Researcher: The target is a Microvirga response regulator with CheY-like receiver, AAA-type ATPase and DNA-binding domains, though our sequence may cover just one domain. The binder is a 78-residue minibinder.

Target: MDSTSSDLAAPSILVVDDDAGVRTAIALALRQAGYEAVPASSGEDALDLIAAADFDGLYCTIELPGQVDGWEVGTTFSFIWPDKPAVYASAVQTILPGRLRHGIFLRKPFAMDRLVRVFEAGATAASAKRQLT

Starting design: MSEVEERLIRYYRDPSISNESLVEIAKAFAREAVEELGVDPKERLAELFREHGIDVSKASPRKALIGAAIKQYLKARR

Folding the sequences together gives this model.
């Protein structure tokens, strides 16, 4: 009974950013840190993923194209998973609204290791410990 | 249409309904679909929305909450 693959399920982070370069860089940094990264390029795509799958954390840019912005994605995510870490990023905004007080705000541009440390410090630390080498 | 299904639609359309109430009715809807009607709750939801002129392809926070509640109910049955 030493099948470790089921115990090694990587924590899954939803990565929402309409900038493909930023989204790819974040996904790479998270995967290198032992996370599964699930990309979304719009708020609408993020909401569809939230409805269909489970996540252990959220990264979301606030400024998104279309009808669903990052505040709406974040409110929905945090309602469903109130104990999971959420990171919000913006080049324009500087503070979180009160309804997202359990999130962490990062001003763009930010260092990728700072982003990873937020997830490592939050509730995902237990999930990261289950990853085998 | 059942009372639970009618309430789900009414709650969905009323922006003053709390997320908590919407999730609760969505779970009751999923339970009825599975346990009383014997149907897939996600497929029944799509039929119900279409019957009421709600675009099933347009994502929204309230649809995502309903979808997540159905998923949570289905996982909890195991």
């Amino acid at each position: 009974m030493d099948s470790t693959s089921s115990d090694l399920a990587a924590p899954s982070i939803l990565v929402v950013d309409d900038d493909a370069g930023v989204r790819t860089a974040i996904a790479l940094a998270l995967r290198q840190a032992g996370y599964e990264a699930v990309p979304a390029s719009s708020g609408e795509d993020a909401l569809d993923l939230i409805a269909a799958a489970d996540f252990d954390g959220l990264y979301c840019t606030i400024e998104l194209p279309g009808q669903v912005d990052g505040w709406e994605v974040g409110t929905t995510f945090s309602f469903i998973w109130p104990d999971k870490p959420a990171v919000y990023a913006s080049a324009v905004q500087t503070i979180l609204p009160g309804r997202l007080r359990h999130g962490i705000f990062l001003r763009k541009p930010f260092a990728m290791d700072r982003l990873v440390r937020v997830f490592e410090a939050g509730a995902t630390a237990a999930s990261a410990k289950r990853q085998l080498t | 249409m059942s009372e639970v299904e009618e309430r789900l639609i009414r709650y969905y359309r009323d922006p003053s309904i709390s997320n908590e109430s919407l999730v609760e009715i969505a779970k009751a809807f999923a339970r009825e679909a599975v346990e009383e009607l014997g149907v897939d709750p996600k497929e029944r939801l799509a039929e119900l929305f279409r019957e009421h002129g709600i675009d099933v392809s347009k994502a929204s926070p309230r649809k995502a909450l309903i979808g997540a509640a159905i998923k949570q109910y289905l996982k909890a049955r195991r």

Where do they meet?

Modeller: The target offers a helical surface with hydrophobic L47, F79 and I80, bordered by acidic E44, D48 and D54. The binder's N19, E20 and V23, in helix 2, gather around F79, and its loop residue A59 lies against E44. Along binder helix 4, P61 and A64 meet L47, L65 and A68 reach I80, and K71 and K75 pair with D54. Nothing here is measured: all structures and outcomes are computed.

Researcher: The first trial changes the binder's K71->Y. What happens?

Modeller: It ranks better and becomes the working design. The lysine has a salt bridge to the target's D54 and hydrogen bonds to the backbone of I50 and A53. Tyrosine gives these up and lies against A52, A53 and D54, while the binder's Q72 gains a hydrogen bond to D54. A broad ring may suit these small residues better than a flexible charged chain.

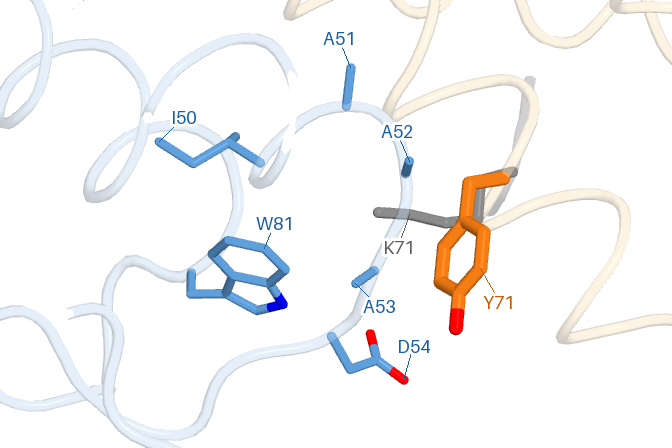
K71->Y beside target residues I50 to D54, with the old side chain gray, the new one orange and the target's residues blue. In every panel, a dashed line is a polar contact in that particular model; a bond that most other predictions lack is treated as absent in the text.

Researcher: What about A59->L + K75->R?

Modeller: The pair ranks far worse. Binder A59 touches the target's E44 and K75 pairs with D54, but the variant has no reliable placement. Arginine keeps the positive charge, so bulk or geometry may be responsible, at either position.

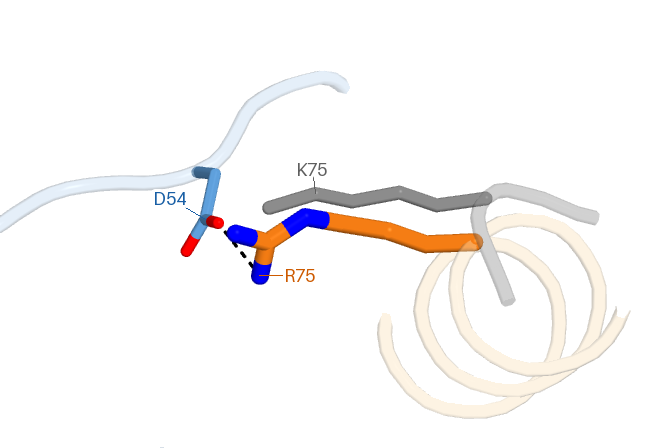
K75->R with the target's D54.

Researcher: And L65->F, in helix 4?

Modeller: That is predicted to be strongly deleterious. Leucine fits among the target's T76, F79 and I80, whereas with phenylalanine the binder's position becomes uncertain. Both are hydrophobic, so the rigid ring is probably the wrong shape for this space.

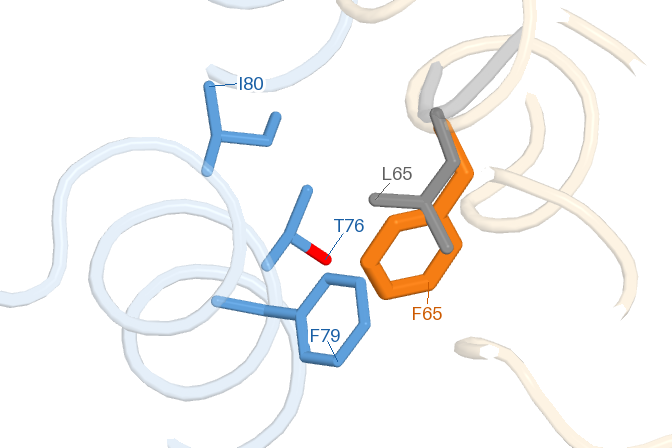
L65->F with target residues T76, F79 and I80.

Researcher: How does V23->F fare in helix 2?

Modeller: It comes out ahead in the prediction and is kept. Both residues touch the target's F79, but a ring offers more surface and could make an aromatic pairing. The gain comes even though binder L65 loses contact with T76 and Q72 loses its hydrogen bond to D54.

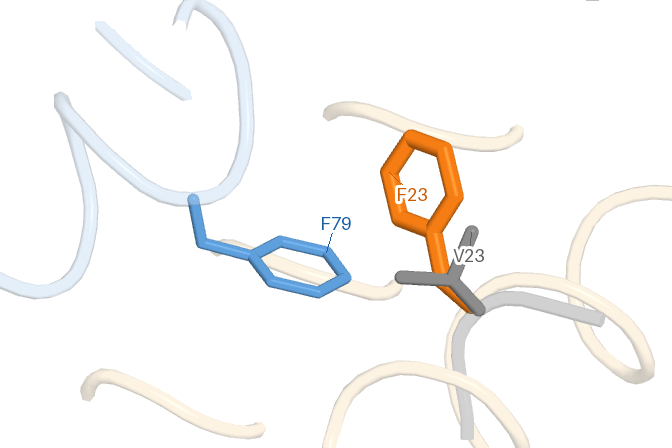
V23->F beside the target's F79.

Researcher: In the loop before helix 4, what does S60->W do?

Modeller: The modelled interaction gets weaker, so serine stays. It only grazes the target's L47, while tryptophan lies against E44, L47 and D48 and hydrogen-bonds to D48 and the E44 backbone. The added contacts don't explain the result, though covering acidic groups with a large ring may carry a cost.

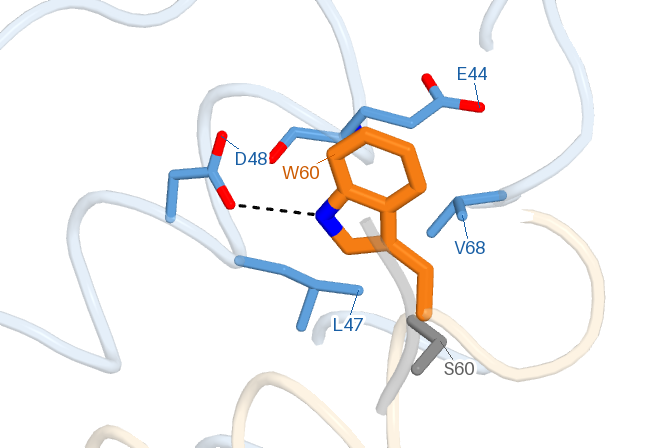
S60->W with target residues E44, L47, D48 and V68.

Researcher: And S60->Q + P61->A?

Modeller: The pair is predicted to be neutral and is not adopted. Glutamine reaches the target's E44 and V68, and position 61 trades L47 for E72. Binder L65 regains T76, while A59 loses E44. These gains and losses may simply cancel.

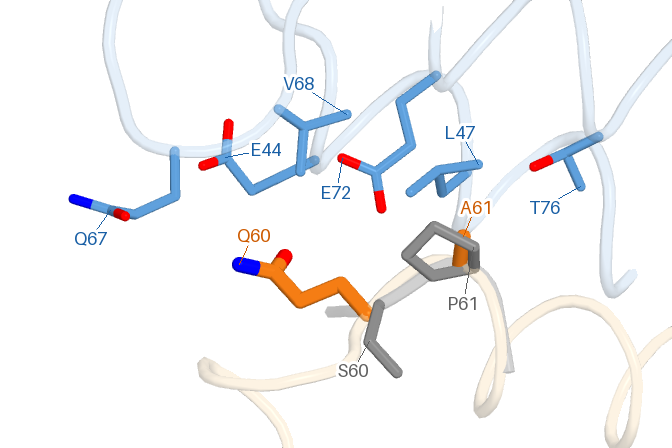
S60->Q + P61->A with target residues including E44, L47, V68 and E72.

Researcher: What comes of G67->V, in helix 4?

Modeller: It ranks far worse. Glycine just brushes the target's A51, and with valine no dependable complex emerges. The helix probably passes too close to the target here to admit a branched side chain.

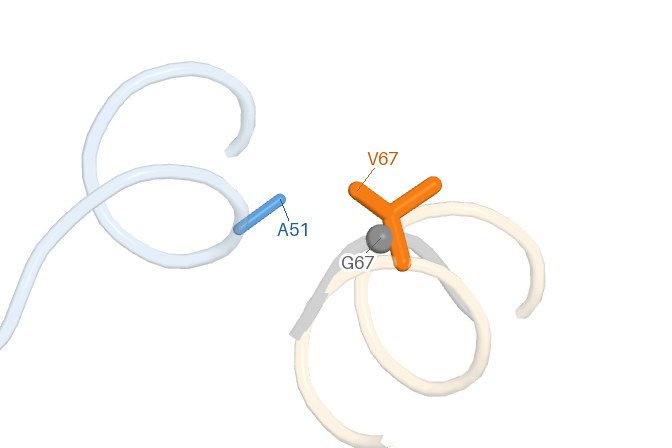
G67->V beside the target's A51.

Researcher: Back at position 71, how does Y71->M compare?

Modeller: It falls far behind in the prediction. Tyrosine covers the target's A52, A53 and D54, while methionine only skims A52. A flexible hydrophobic chain appears to be a poor substitute for the flat ring.

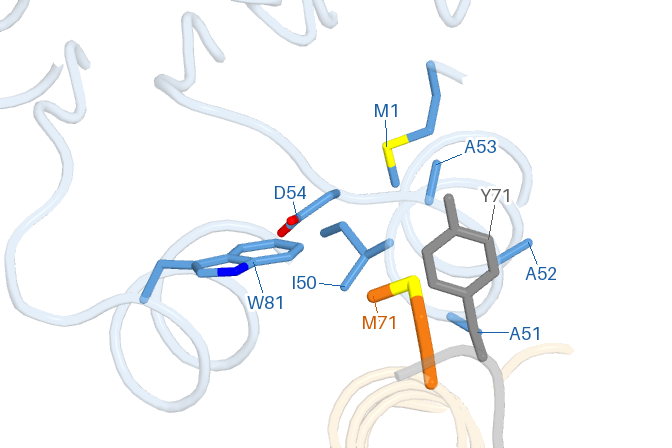
Y71->M with target residues including A52, A53 and D54.

Researcher: What about F23->Q + A68->L?

Modeller: The modelled interaction gets much weaker. Binder F23 rests against the target's F79 and A68 against I80, but the variant cannot be placed with confidence. Losing the ring could hurt, as could crowding I80, and this trial cannot separate the two.

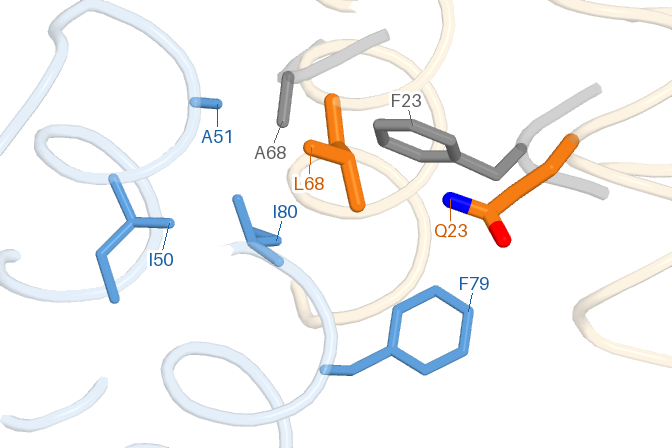
F23->Q + A68->L with target residues I50, A51, F79 and I80.

Researcher: What is the effect of Q72->M?

Modeller: It ranks much worse. In the working design, glutamine only lightly touches the target's I80 and W81, and methionine makes no consistent contact. So small a loss doesn't account for so large a drop.

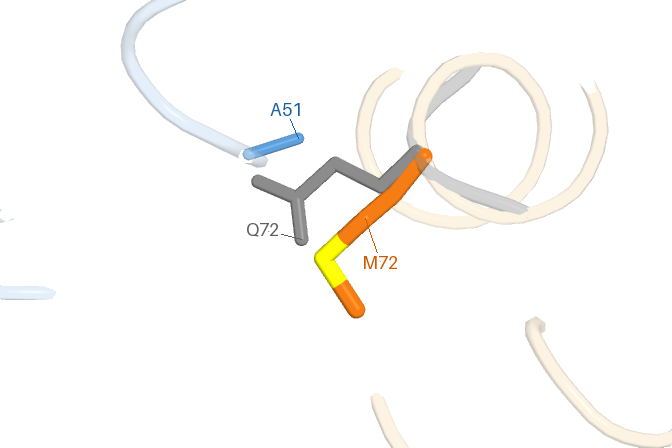
Q72->M near the target's A51, with the old binder laid onto the new pose.

Researcher: And N19->E, in helix 2?

Modeller: The prediction is strongly deleterious. Asparagine lies against the target's F79, and with glutamate the binder finds no clear position. A negative charge may be unwelcome beside that hydrophobic ring, particularly with the binder's own E20 next door.

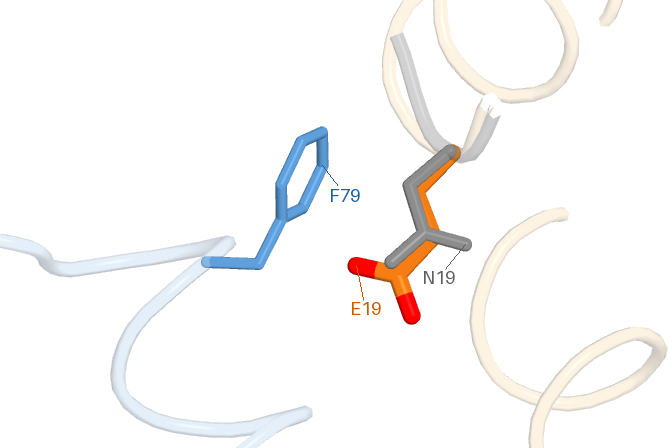
N19->E beside the target's F79, with the variant laid onto the earlier design's pose.

Researcher: How does A64->L + K75->N turn out?

Modeller: It comes out far behind in the prediction, with no trustworthy arrangement of the two proteins. Binder A64 sits against the target's L47, where leucine may not fit, and asparagine cannot reproduce the salt bridge from K75 to D54. Either could be responsible.

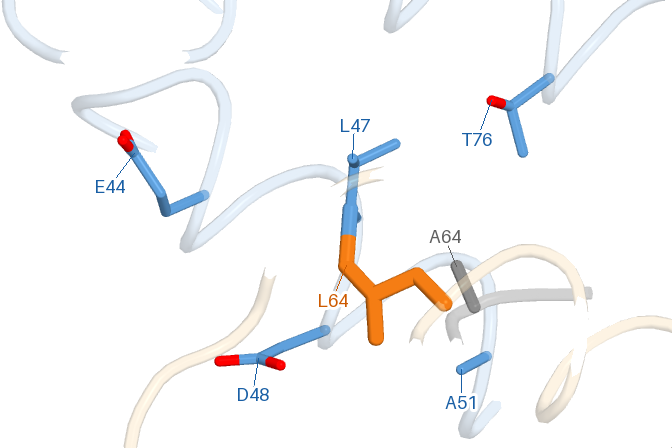
A64->L with target residues E44, L47, D48, A51 and T76.

Researcher: What happens with N19->F + S60->T?

Modeller: The modelled interaction gets stronger, and both changes enter the working design. Phenylalanine keeps asparagine's contact with the target's F79 and adds T75. Threonine, like serine, only grazes L47. The contacts suggest wider hydrophobic coverage at position 19, but neither change is tested alone, so neither can take the credit.

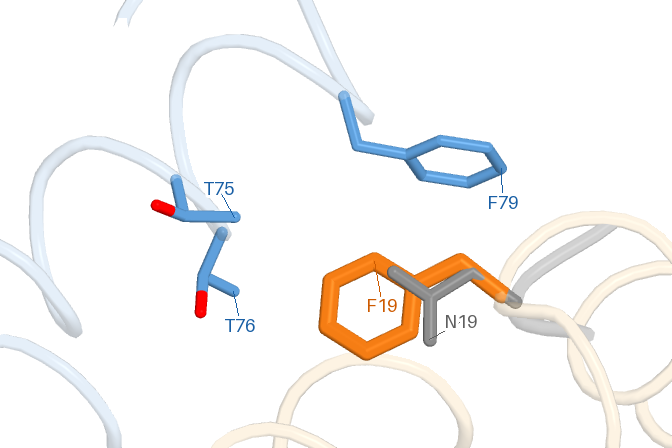
N19->F with target residues T75, T76 and F79.

Researcher: On that design, what does Y71->V do?

Modeller: It ranks worse. Valine keeps the target's A52 but loses A53 and D54. It is probably too short to span the stretch that tyrosine covers.

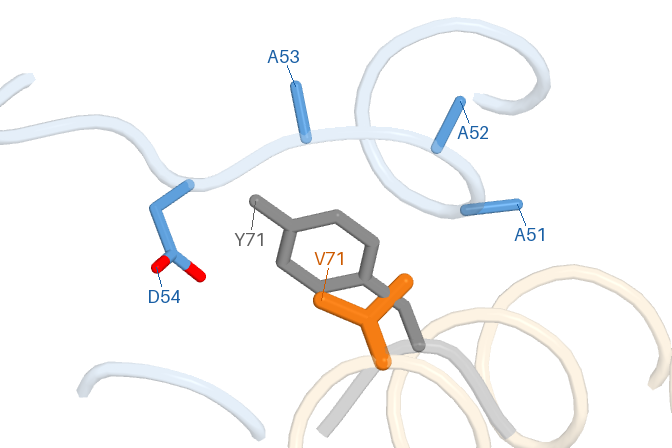
Y71->V with target residues A51 to D54.

Researcher: And A68->L by itself?

Modeller: It is predicted to be strongly deleterious. Alanine nestles against the target's I80, while leucine leaves the docking unresolved, which suggests there is little spare room. This change could have been enough to sink the earlier pair, leaving the effect of F23->Q unknown.

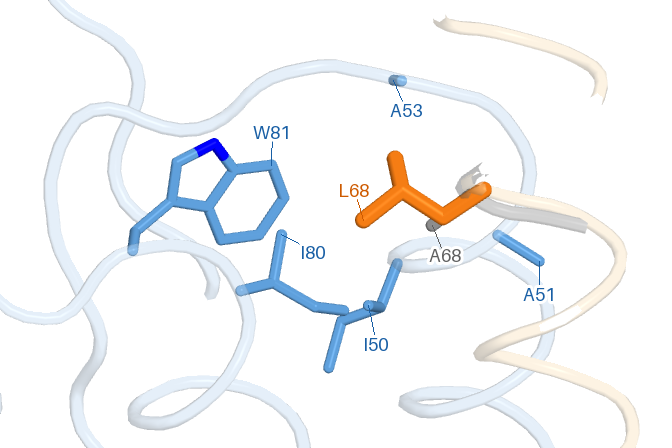
A68->L with target residues including I50, A51 and I80.

Researcher: What about G67->L + K75->Q?

Modeller: Together they rank far worse. Leucine makes fuller contact with the target's A51 than glycine does, but glutamine loses the salt bridge and scarcely reaches D54. The lost charge may matter, or leucine may hold the helix away, as the valine result would suggest.

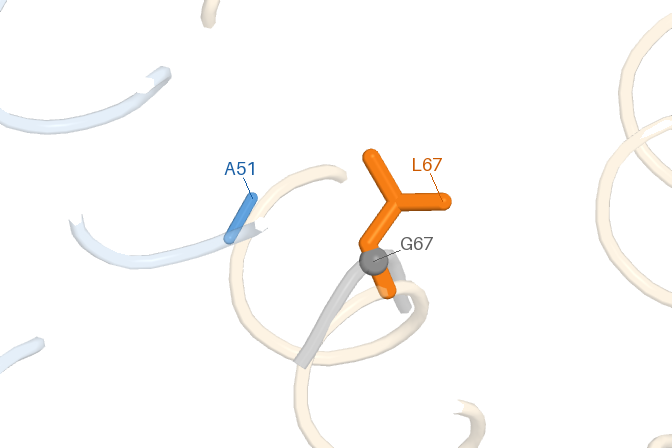
G67->L beside the target's A51.

Researcher: How does Y71->Q fare?

Modeller: It comes out behind in the prediction. Glutamine touches the target's A52 and hydrogen-bonds to its backbone, but gives up A53 and D54. As with the original lysine, backbone hydrogen bonding seems to be worth less here than the ring's coverage.

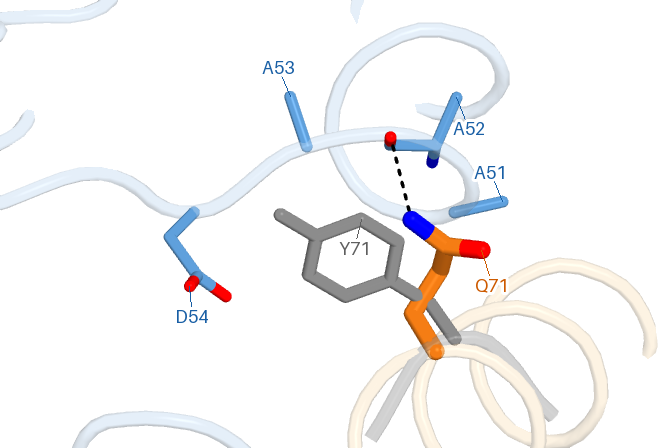
Y71->Q with target residues A51 to D54.

Researcher: And A64->M + L65->D?

Modeller: The modelled interaction gets far weaker, and the binder has no well-defined placement. Methionine adds bulk where alanine meets the target's L47, and aspartate puts a charge where leucine meets F79 and I80. Burying a charge is usually costly, but the two effects cannot be told apart.

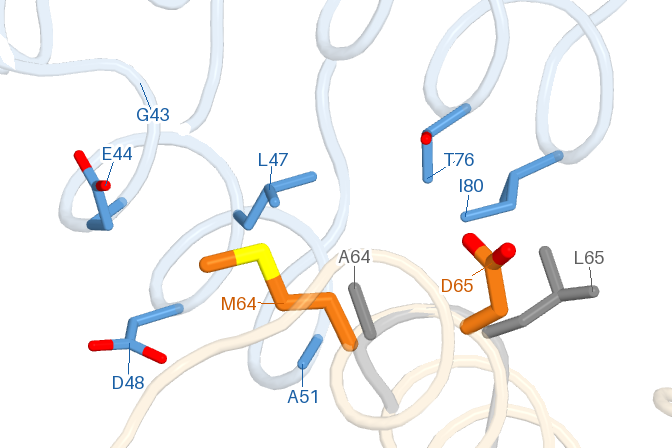
A64->M + L65->D with target residues including L47, T76 and I80, with the variant laid onto the earlier design's pose.

Researcher: What does A59->L do alone?

Modeller: It ranks worse. Leucine keeps alanine's contact with the target's E44 and adds D48, but a hydrocarbon chain probably offers little to these acidic residues. The drop is smaller than with A59->L + K75->R, which casts suspicion on the arginine, although the working design differs between those trials.

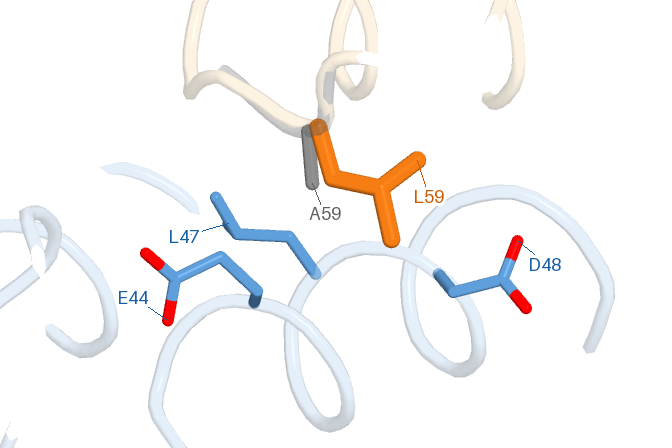
A59->L with target residues E44, L47 and D48.

Researcher: Which design is best overall?

Modeller: The one carrying N19->F + V23->F + S60->T + K71->Y. It ranks far better than the start, and its interface is predicted with confidence.

Final design: MSEVEERLIRYYRDPSISFESLFEIAKAFAREAVEELGVDPKERLAELFREHGIDVSKATPRKALIGAAIYQYLKARR

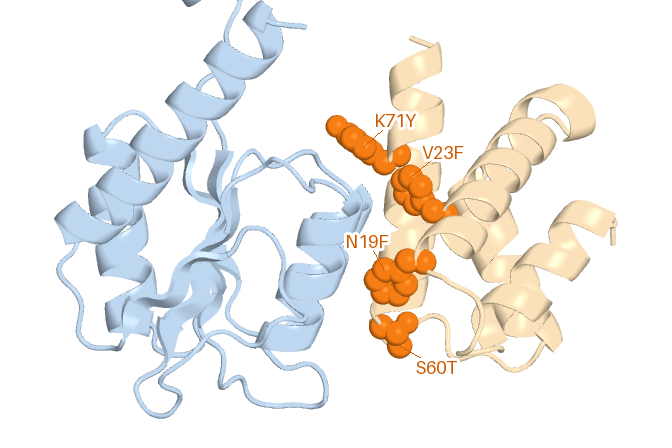
The whole final complex, with the target pale blue, the binder pale orange and the side chains that differ from the start as orange spheres.

Researcher: So what does this target want from a binder?

Modeller: The predictions favor aromatic rings around the target's F79: phenylalanine at binder position 23, and probably at 19, where glutamate fares badly. They favor tyrosine at 71, spanning the target's A52 to D54, over lysine, methionine, valine or glutamine.

Along the rest of helix 4, they favor a close fit: leucine at 65 against the target's F79 and I80, glycine at 67 by A51, and alanine at 68 against I80. Alanine at 64, against L47, and lysine at 75, paired with D54, also look worth keeping, though neither is changed alone. Glutamine is preferred to methionine at 72, for unclear reasons.

The things to avoid are extra bulk on that close-fitting face and large hydrophobic residues at binder positions 59 and 60, beside the target's E44 and D48, where added contacts come with weaker predicted binding.